# Fitting a nanobody to a SpoIIAA-like protein

How do you grip a surface that is part grease and part charge? On this SpoIIAA-like protein from Lachnospiraceae, the site runs through a loop where hydrocarbon side chains sit close to acidic and basic ones. A binder has to cover the greasy patches without burying charges or backbone groups that then lack a partner.

The target sequence: MKIIPKEDLIVRESMSLFFGGGEIWFEQLDALSIHKDIILDKFMKDMETIKRPSSPALIGINLDETFVNKEIADTIISNLSQASQFVRKVVFVGLDSKGKKQMKKSIDNNLVPIRFVYTFINDYELAKEWLVNIE

The starting binder, a 120-residue nanobody: DVQLVESGGGLVQPGGSLRLSCAASGDISSFNYVGWYRQAPGKQRELVATIKSYGVANYADSVKGRFTISRDNAKNTVYLQMNSLRPEDTAVYYCNAIKITARDGHTDYWGQGTLVTVSS

A model of the two together, with the target as the first chain:
């Protein structure tokens, strides 16, 4: 995973968009490298929007080029699990094998039940397709 | 429709043990989570323990090391083994099951509760 100096970071805006049969929220936490405080501050600010009734319940979390340690994974999982009325499906995008393992461990250790369907897909277009698929 | 029926509550002295059972009318292997909550008089309902469909269990800090959740899929039953009981464990205990689908999101099912009283 590439280390990006703090002064070189580009912090991208998260957004809602329409894709196929639904509206999705794309949480842009990508390319934040090792900068834990920036990752957590952005996610916590964006959670205020995710918890609005008008916000999509289909959520893509883009973590490409972002190091996910225990604290980051636990923060993401605990906040999403506690916001169950606003979250129906979550796809984690761009995680390497270490990041996936950490996220799965946080899911397994979370006391509050996960009340959303989730998966891991690194292809951005396939992730959007998965989010809007209701079977 | 799914129904959950708790049993095994009662009066027990401090330091004693009880085993709660939660019998399901449907296949419990179809639920993503099964768990136990409790509510003491004048308090909010609190999560005690959960067990995932693949067997991983989690516990509130107040009960770790004393309580054990388990499931028996063949009997469609979830258990809460409660050891080293304390007066503060006195509460109505509720079984909960959660089914999650992409179409419907989540559905929670609740039992009617079973009373546990820990008293000398």
């Amino acid at each position: 995973m590439k280390i990006i100096p703090k002064e070189d970071l580009i912090v991208r805006e998260s957004m809602s968009l329409f894709f196929g049969g639904g509206e999705i929220w794309f949480e842009q936490l990508d390319a934040l490298s090792i900068h834990k405080d920036i990752i957590l501050d952005k996610f916590m600010k964006d959670m205020e929007t995710i918890k609005r009734p008008s916000s999509p319940a289909l959520i893509g979390i883009n973590l490409d080029e972002t190091f996910v340690n225990k604290e980051i994974a636990d923060t993401i999982i605990s906040n999403l699990s506690q916001a169950s009325q606003f979250v129906r499906k979550v796809v984690f995008v761009g995680l390497d094998s270490k990041g996936k393992k950490q996220m799965k461990k946080s899911i397994d250790n979370n006391l509050v039940p996960i009340r959303f369907v989730y998966t891991f897909i690194n292809d951005y277009e396939l992730a959007k397709e998965w989010l809007v698929n209701i079977e | 429709d799914v129904q959950l029926v708790e049993s095994g509550g009662g009066l027990v002295q401090p330091g004693g043990s009880l085993r709660l059972s939660c019998a399901a009318s449907g296949d419990i292997s179809s639920f993503n989570y099964v768990g136990w909550y409790r509510q003491a008089p004048g308090k909010q309902r609190e999560l005690v323990a959960t067990i995932k469909s693949y067997g991983v269990a989690n516990y509130a800090d107040s009960v770790k090391g004393r309580f054990t959740i388990s499931r028996d899929n063949a009997k469609n039953t979830v258990y809460l083994q409660m050891n080293s009981l304390r007066p503060e464990d006195t509460a109505v205990y509720y079984c909960n099951a959660i089914k999650i689908t992409a179409r419907d999101g989540h559905t929670d099912y609740w039992g009617q509760g079973t009373l546990v009283t820990v008293s000398s």

All structures and binding outcomes here are computer predictions, not measurements. Numbering runs sequentially along each chain, with no antibody scheme, and both chains happen to have an Asp108. Every swap is made in the binder, on the best design so far, called the parent.

## Trial 1: Tyr54His and Arg103Thr

Tyr54, in CDR2, hydrogen-bonds to and rests against target Asp108, while Arg103, in CDR3, grazes target Ile134 and Glu135. With both swaps, the design is expected to be a weaker binder. His54 hardly reaches the aspartate, and Thr103 makes only glancing contacts. The lost hydrogen bond may contribute, though neither swap is tested alone.

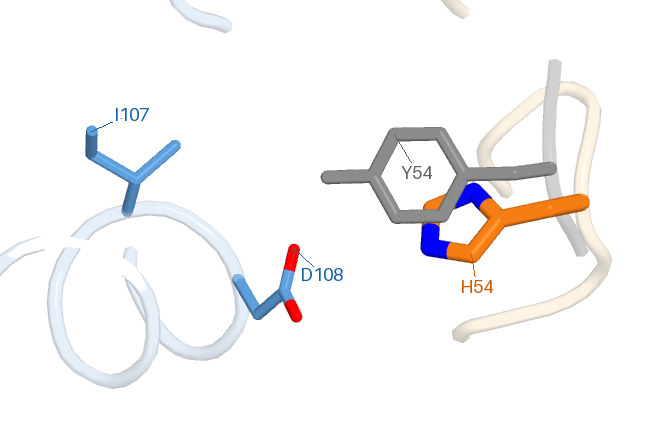
Tyr54His beside target Ile107 and Asp108, with the old side chain gray, the new one orange and target residues blue. Dashes in these pictures mark polar contacts in a single prediction; the text follows the consensus of the predictions, so the two can differ.

## Trial 2: Asp108Phe

The binder's Asp108, in CDR3, forms a salt bridge with target Arg115. The phenylalanine variant is expected to be a far weaker binder, with no reliable docked position. A bulky neutral ring cannot pair charges with arginine, which suggests the bridge is an anchor.

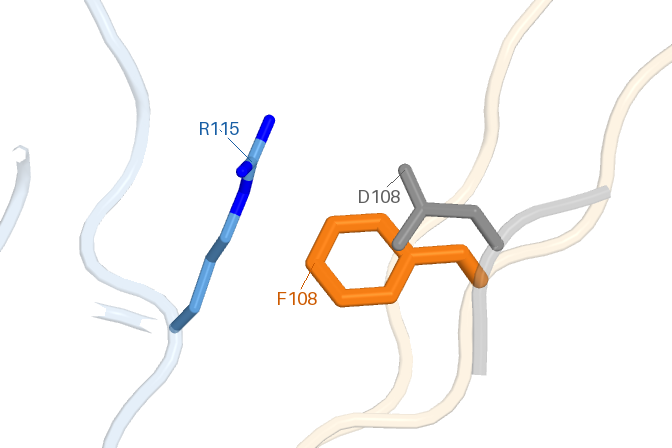
Binder Asp108Phe near target Arg115.

## Trial 3: Val56Leu and Asp108Gly

Val56, in CDR2, leans on target Asp108, and the binder's own Asp108 pairs with target Arg115. A much weaker binder is predicted, and its placement is uncertain. Glycine removes the charge without adding bulk, again pointing to the salt bridge, although Leu56 may share the blame.

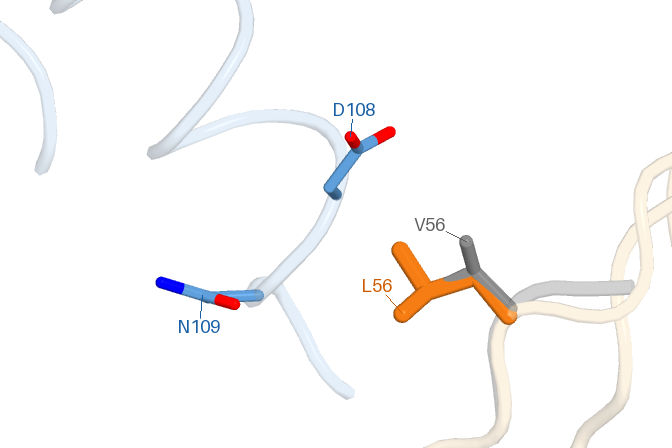
Val56Leu, overlaid on the parent's pose, near target Asp108 and Asn109.

## Trial 4: Thr50Val and Asn58Arg

In CDR2, Thr50 sits against target Pro113. Asn58 hydrogen-bonds to the backbone of target Asp108 and contacts Asn109 and Leu111. This pair is expected to weaken binding.

Arg58 keeps the backbone bond and adds one to target Asn109, but packing loosens at both swapped positions and at binder Tyr54 and Val56. The new bond apparently cannot repay the poorer fit.

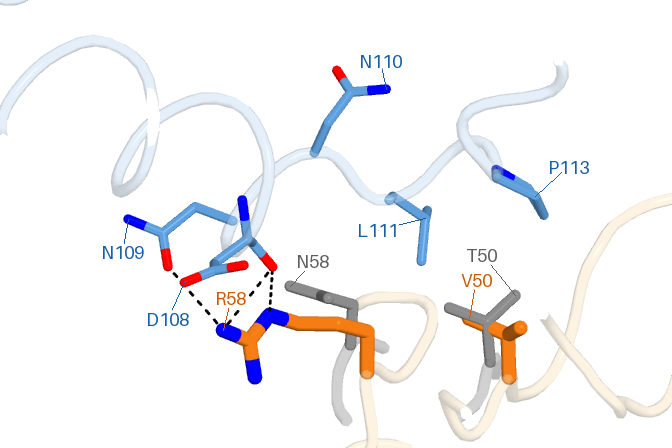
Asn58Arg and Thr50Val along target Asp108, Asn109, Leu111 and Pro113.

## Trial 5: Thr50Ala and Gly105Arg

Thr50 contacts target Pro113, and Gly105, in CDR3, just brushes target Arg88. The variant is expected to bind far more weakly, and no convincing complex emerges. Alanine may leave a gap beside the proline, or the new arginine may repel the target's.

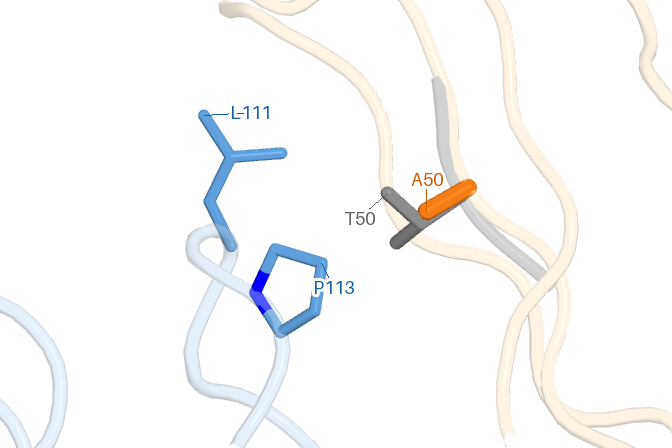
Thr50Ala near target Leu111 and Pro113.

## Trial 6: Tyr33Trp and Asp108Arg

Tyr33, in CDR1, covers target Pro113 and Ile114 and hydrogen-bonds to the latter's backbone. Binder Asp108 supplies the salt bridge. Predicted binding drops sharply, leaving no dependable pose. Facing target Arg115 with another positive charge could explain this, so we learn little about Trp33.

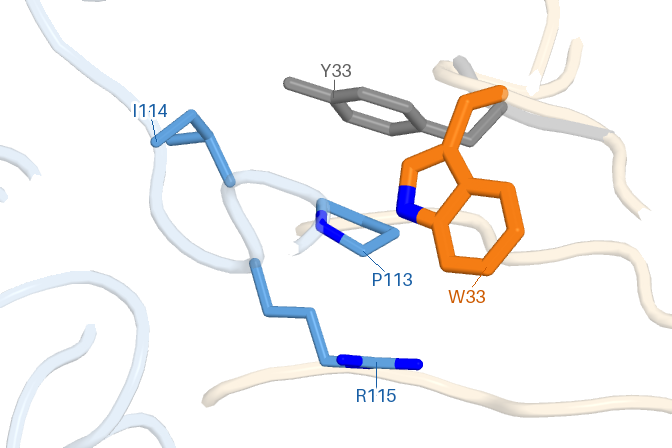
Tyr33Trp, overlaid on the parent's pose, beside target Pro113, Ile114 and Arg115.

## Trial 7: Tyr59Gly and Gly105Trp

Tyr59, in CDR2, skims target Leu111, and Gly105 skims target Arg88. The result is expected to be a stronger binder and becomes the parent.

Trp105 nestles against target Ala57, Gln85, Val87 and Arg88 and hydrogen-bonds to the Val87 backbone. The backbones of binder Ala102 and Arg103 also gain bonds to Arg88. Tryptophan's broad ring and hydrogen-bond donor plausibly suit this patch, though its effect is not separated from that of Gly59, which stays marginal.

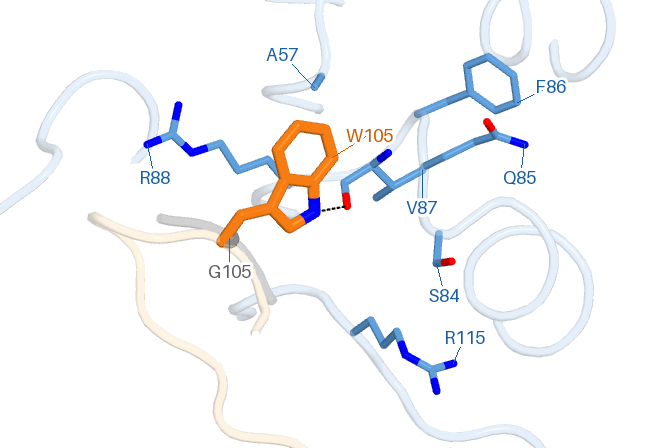
Gly105Trp among target Ala57, Gln85, Val87 and Arg88.

## Trial 8: Ile98Arg and Thr101Asp

In CDR3, Ile98 lies against target Pro113 and Arg115, while Thr101 grazes target Val117. We get what is expected to be a far weaker binder, without a trustworthy pose. Both swaps put charge near greasy surface, and Arg98 may also repel Arg115.

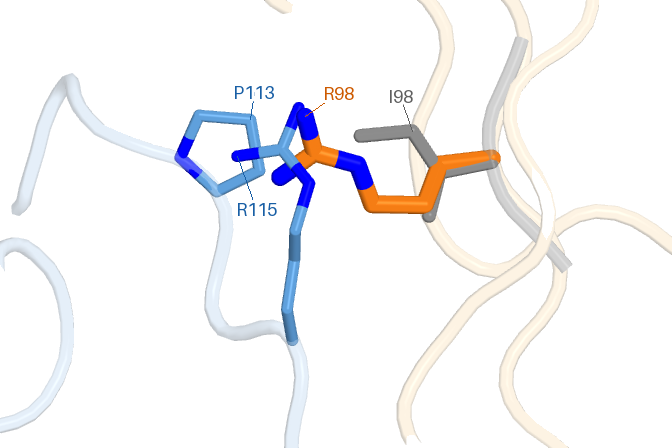
Ile98Arg, overlaid on the parent's pose, near target Pro113 and Arg115.

## Trial 9: Tyr33Phe and Trp105Gly

Tyr33 bonds to the backbone of target Ile114, and Trp105 fills the patch around target Val87. Weaker binding is predicted. Phe33 keeps its packing but lacks the hydroxyl for that bond. With Gly105, the ring's contacts and the neighboring backbone bonds to target Arg88 disappear. Either loss could matter.

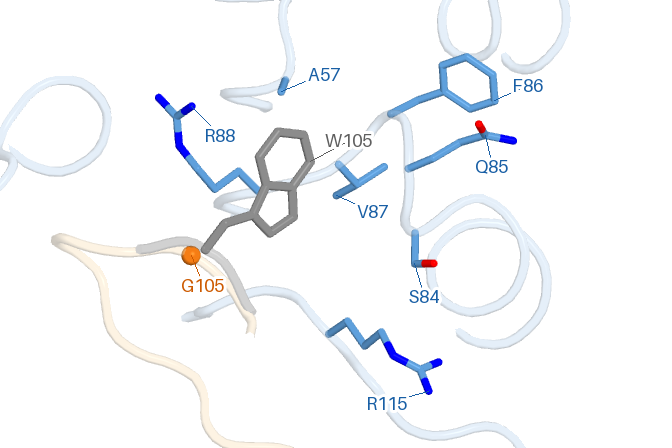
Trp105Gly beside target Ala57, Gln85, Val87 and Arg88.

## Trial 10: Val56Ile

Val56 rests on target Asp108. Isoleucine is expected to bind about equally well, so the parent stays. It makes the same contact, and its extra carbon seems to find nothing useful.

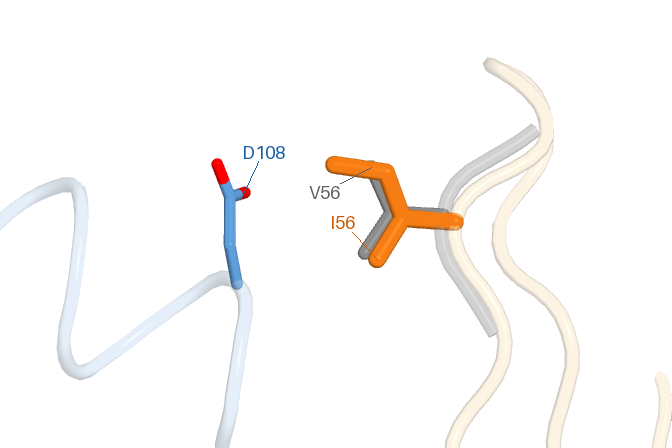
Val56Ile next to target Asp108.

## Trial 11: Trp105Gly and His106Tyr

Trp105 occupies the target's Val87 patch, and its CDR3 neighbor His106 lies against target Arg115. Predicted binding is essentially unchanged, and the parent is kept. Tryptophan's contacts vanish, as do the backbone bonds to target Arg88, but Tyr106 touches both Ser84 and Arg115. The larger ring may make up for the loss.

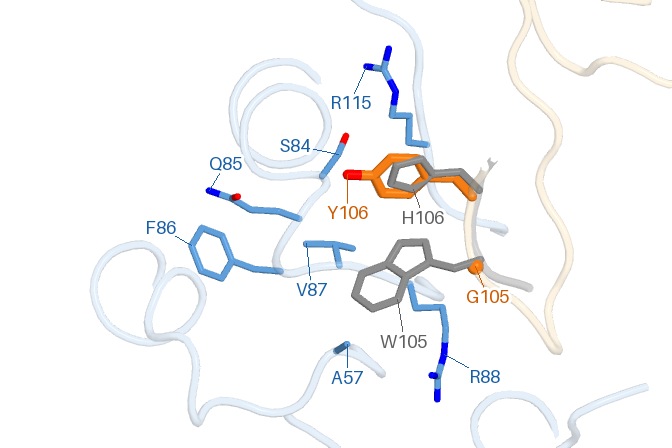
Trp105Gly and His106Tyr near target Ser84, Val87, Arg88 and Arg115.

## Trial 12: Val56Asn and Trp105Leu

Val56 contacts target Asp108, while Trp105 packs and hydrogen-bonds at target Val87. This design is expected to be a much weaker binder. Leu105 finds no lasting contact, and although Asn56 still touches the aspartate, binder Tyr54 loses hold of it. Both CDR2 and CDR3 seem to suffer.

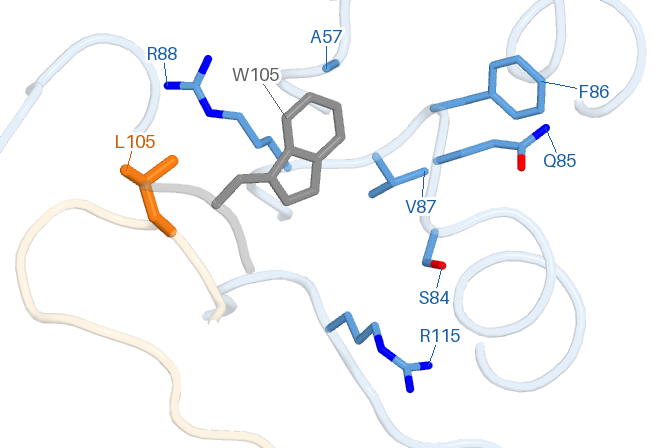
Trp105Leu near target Ala57, Gln85, Val87 and Arg88.

## Trial 13: Thr50Asn and Asp108Ser

In this parent, Thr50 hydrogen-bonds to the backbone of target Leu111 as well as touching Pro113. Binder Asp108 still pairs with target Arg115. Far weaker binding is expected, and the docking becomes unreliable. Serine is polar but uncharged, so it probably cannot replace the aspartate, while Asn50's share is unknown.

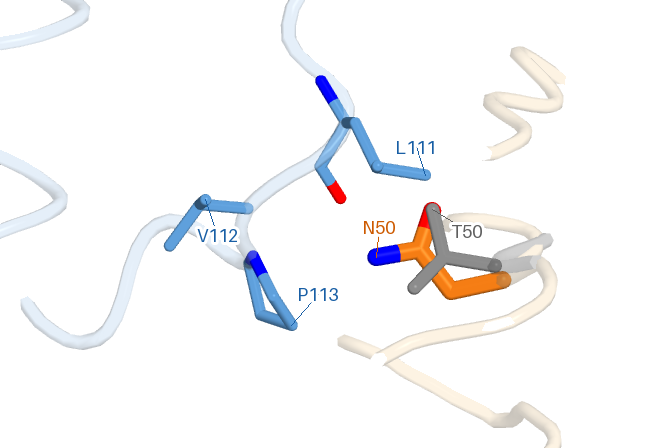
Thr50Asn, overlaid on the parent's pose, beside target Leu111, Val112 and Pro113.

## Trial 14: Ile100Val and Ala102Glu

In CDR3, Ile100 contacts target Arg115 and Phe116, and the Ala102 backbone bonds to target Arg88. A stronger binder is predicted, and both swaps carry forward.

Glu102 keeps the backbone bond, packs against target Lys89 and Val117, and forms a salt bridge with the lysine. Val100 retains isoleucine's contacts and also touches Val117. The charge pair is a likely contributor, though the swaps are only seen together.

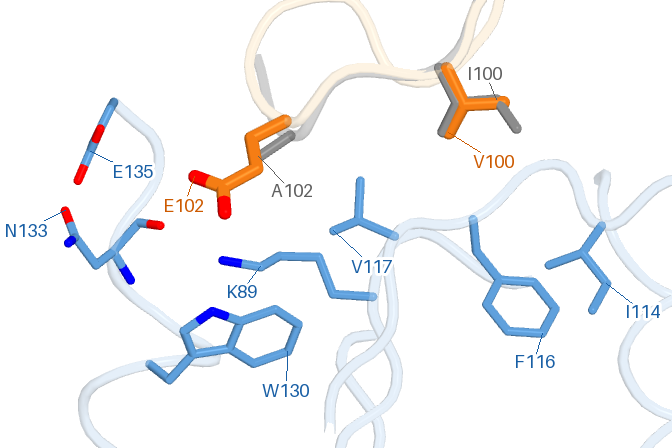
Ala102Glu and Ile100Val near target Lys89, Phe116, Val117 and Glu135.

## Trial 15: His106Phe

His106 rests against target Arg115. With phenylalanine, the design is expected to be a stronger binder, making it the new parent. Phe106 reaches target Ser84 as well, and Trp105 regains contact with target Ala57. As with tyrosine earlier, a six-membered aromatic ring seems to cover this spot better than histidine.

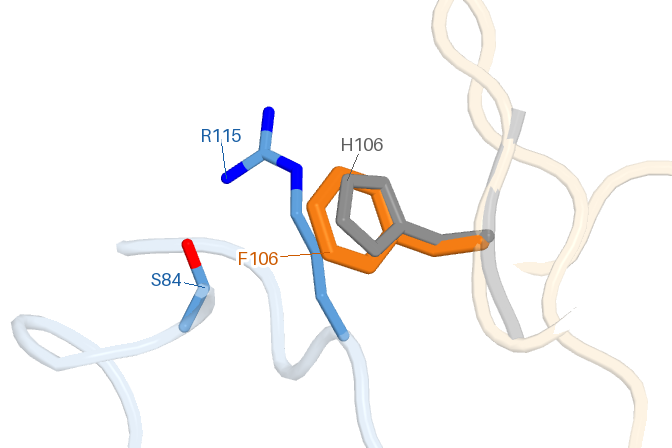
His106Phe beside target Ser84 and Arg115.

## Trial 16: Ile98Leu and Trp105Tyr

Ile98 contacts target Pro113 and Arg115. Trp105 fills its patch, now bonding to the backbones of target Val87 and Arg115. The prediction is for weaker binding. Leu98 keeps the same partners. Tyr105 bonds to the backbones of target Ser84 and Val87 but gives up Ala57, Gln85 and the Arg115 bond, perhaps because its ring is smaller.

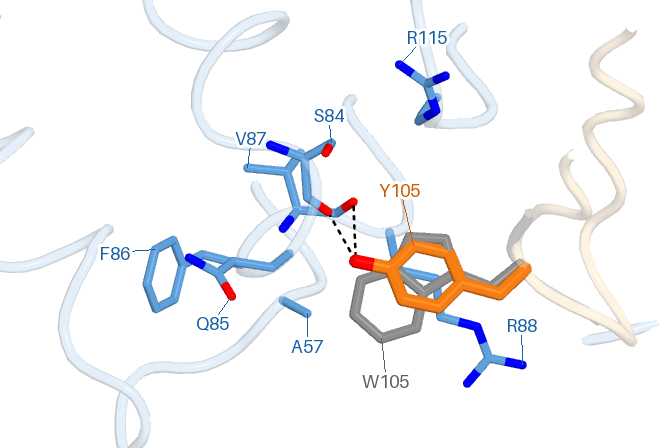
Trp105Tyr among target Ala57, Ser84, Gln85, Val87, Arg88 and Arg115.

## Trial 17: Trp105Tyr and Phe106Trp

Trp105 covers the target's Val87 patch, and Phe106 spans target Ser84 and Arg115. This variant is expected to be a far weaker binder. Trp106 keeps only Arg115, and Tyr105 has no stable contact. Since tyrosine did engage beside Phe106, the bulkier neighbor may be displacing it.

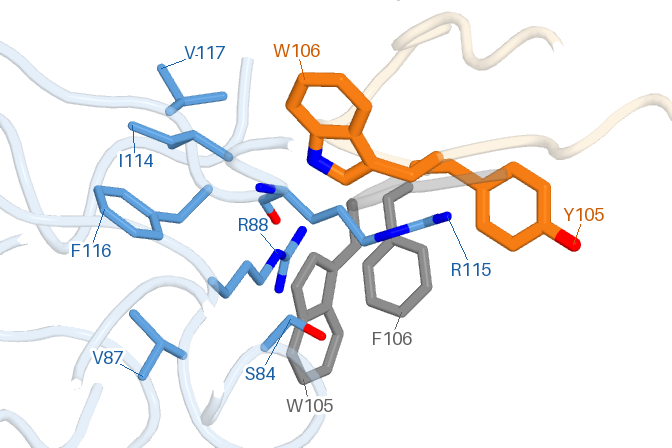
Trp105Tyr and Phe106Trp near target Ser84, Val87, Arg88 and Arg115.

## What this target wants

The best design comes from trial 15 and carries Tyr59Gly, Ile100Val, Ala102Glu, Gly105Trp and His106Phe. It has a confidently modelled interface and is expected to be a far stronger binder than the start.

Its sequence: DVQLVESGGGLVQPGGSLRLSCAASGDISSFNYVGWYRQAPGKQRELVATIKSYGVANGADSVKGRFTISRDNAKNTVYLQMNSLRPEDTAVYYCNAIKVTERDWFTDYWGQGTLVTVSS

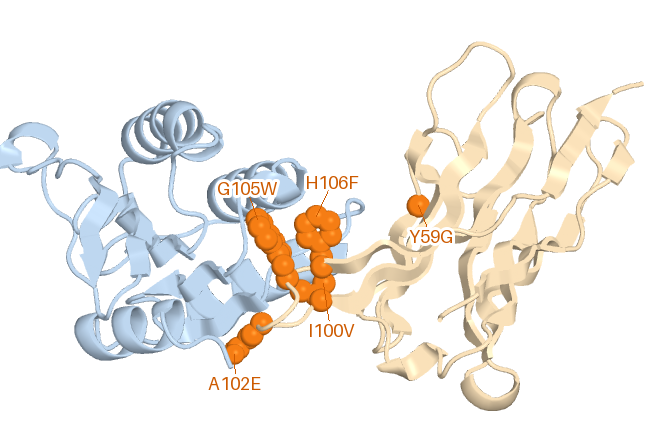
The final complex, with the target pale blue, the binder pale orange and side chains that differ from the start as orange spheres.

The predictions favor a binder that surrounds target Arg115, with aspartate at binder position 108 for the charge, phenylalanine at 106 alongside, and branched hydrophobic residues at 98 and 100. They also favor tryptophan at 105 for the Val87 patch and glutamate at 102 for Lys89, although that glutamate sits close to the like charge of target Glu135.

Elsewhere, the favored designs keep binder Tyr33, Thr50, Tyr54 and Asn58, which combine packing with hydrogen bonds along the target's Asp108 to Ile114 stretch. Position 56 accepts valine or isoleucine.

Above all, the predictions argue against replacing binder Asp108. More tentatively, since these swaps came in pairs, they disfavor arginine at 98 or 105, leucine or tyrosine in place of Trp105, and a ring as large as tryptophan at 106.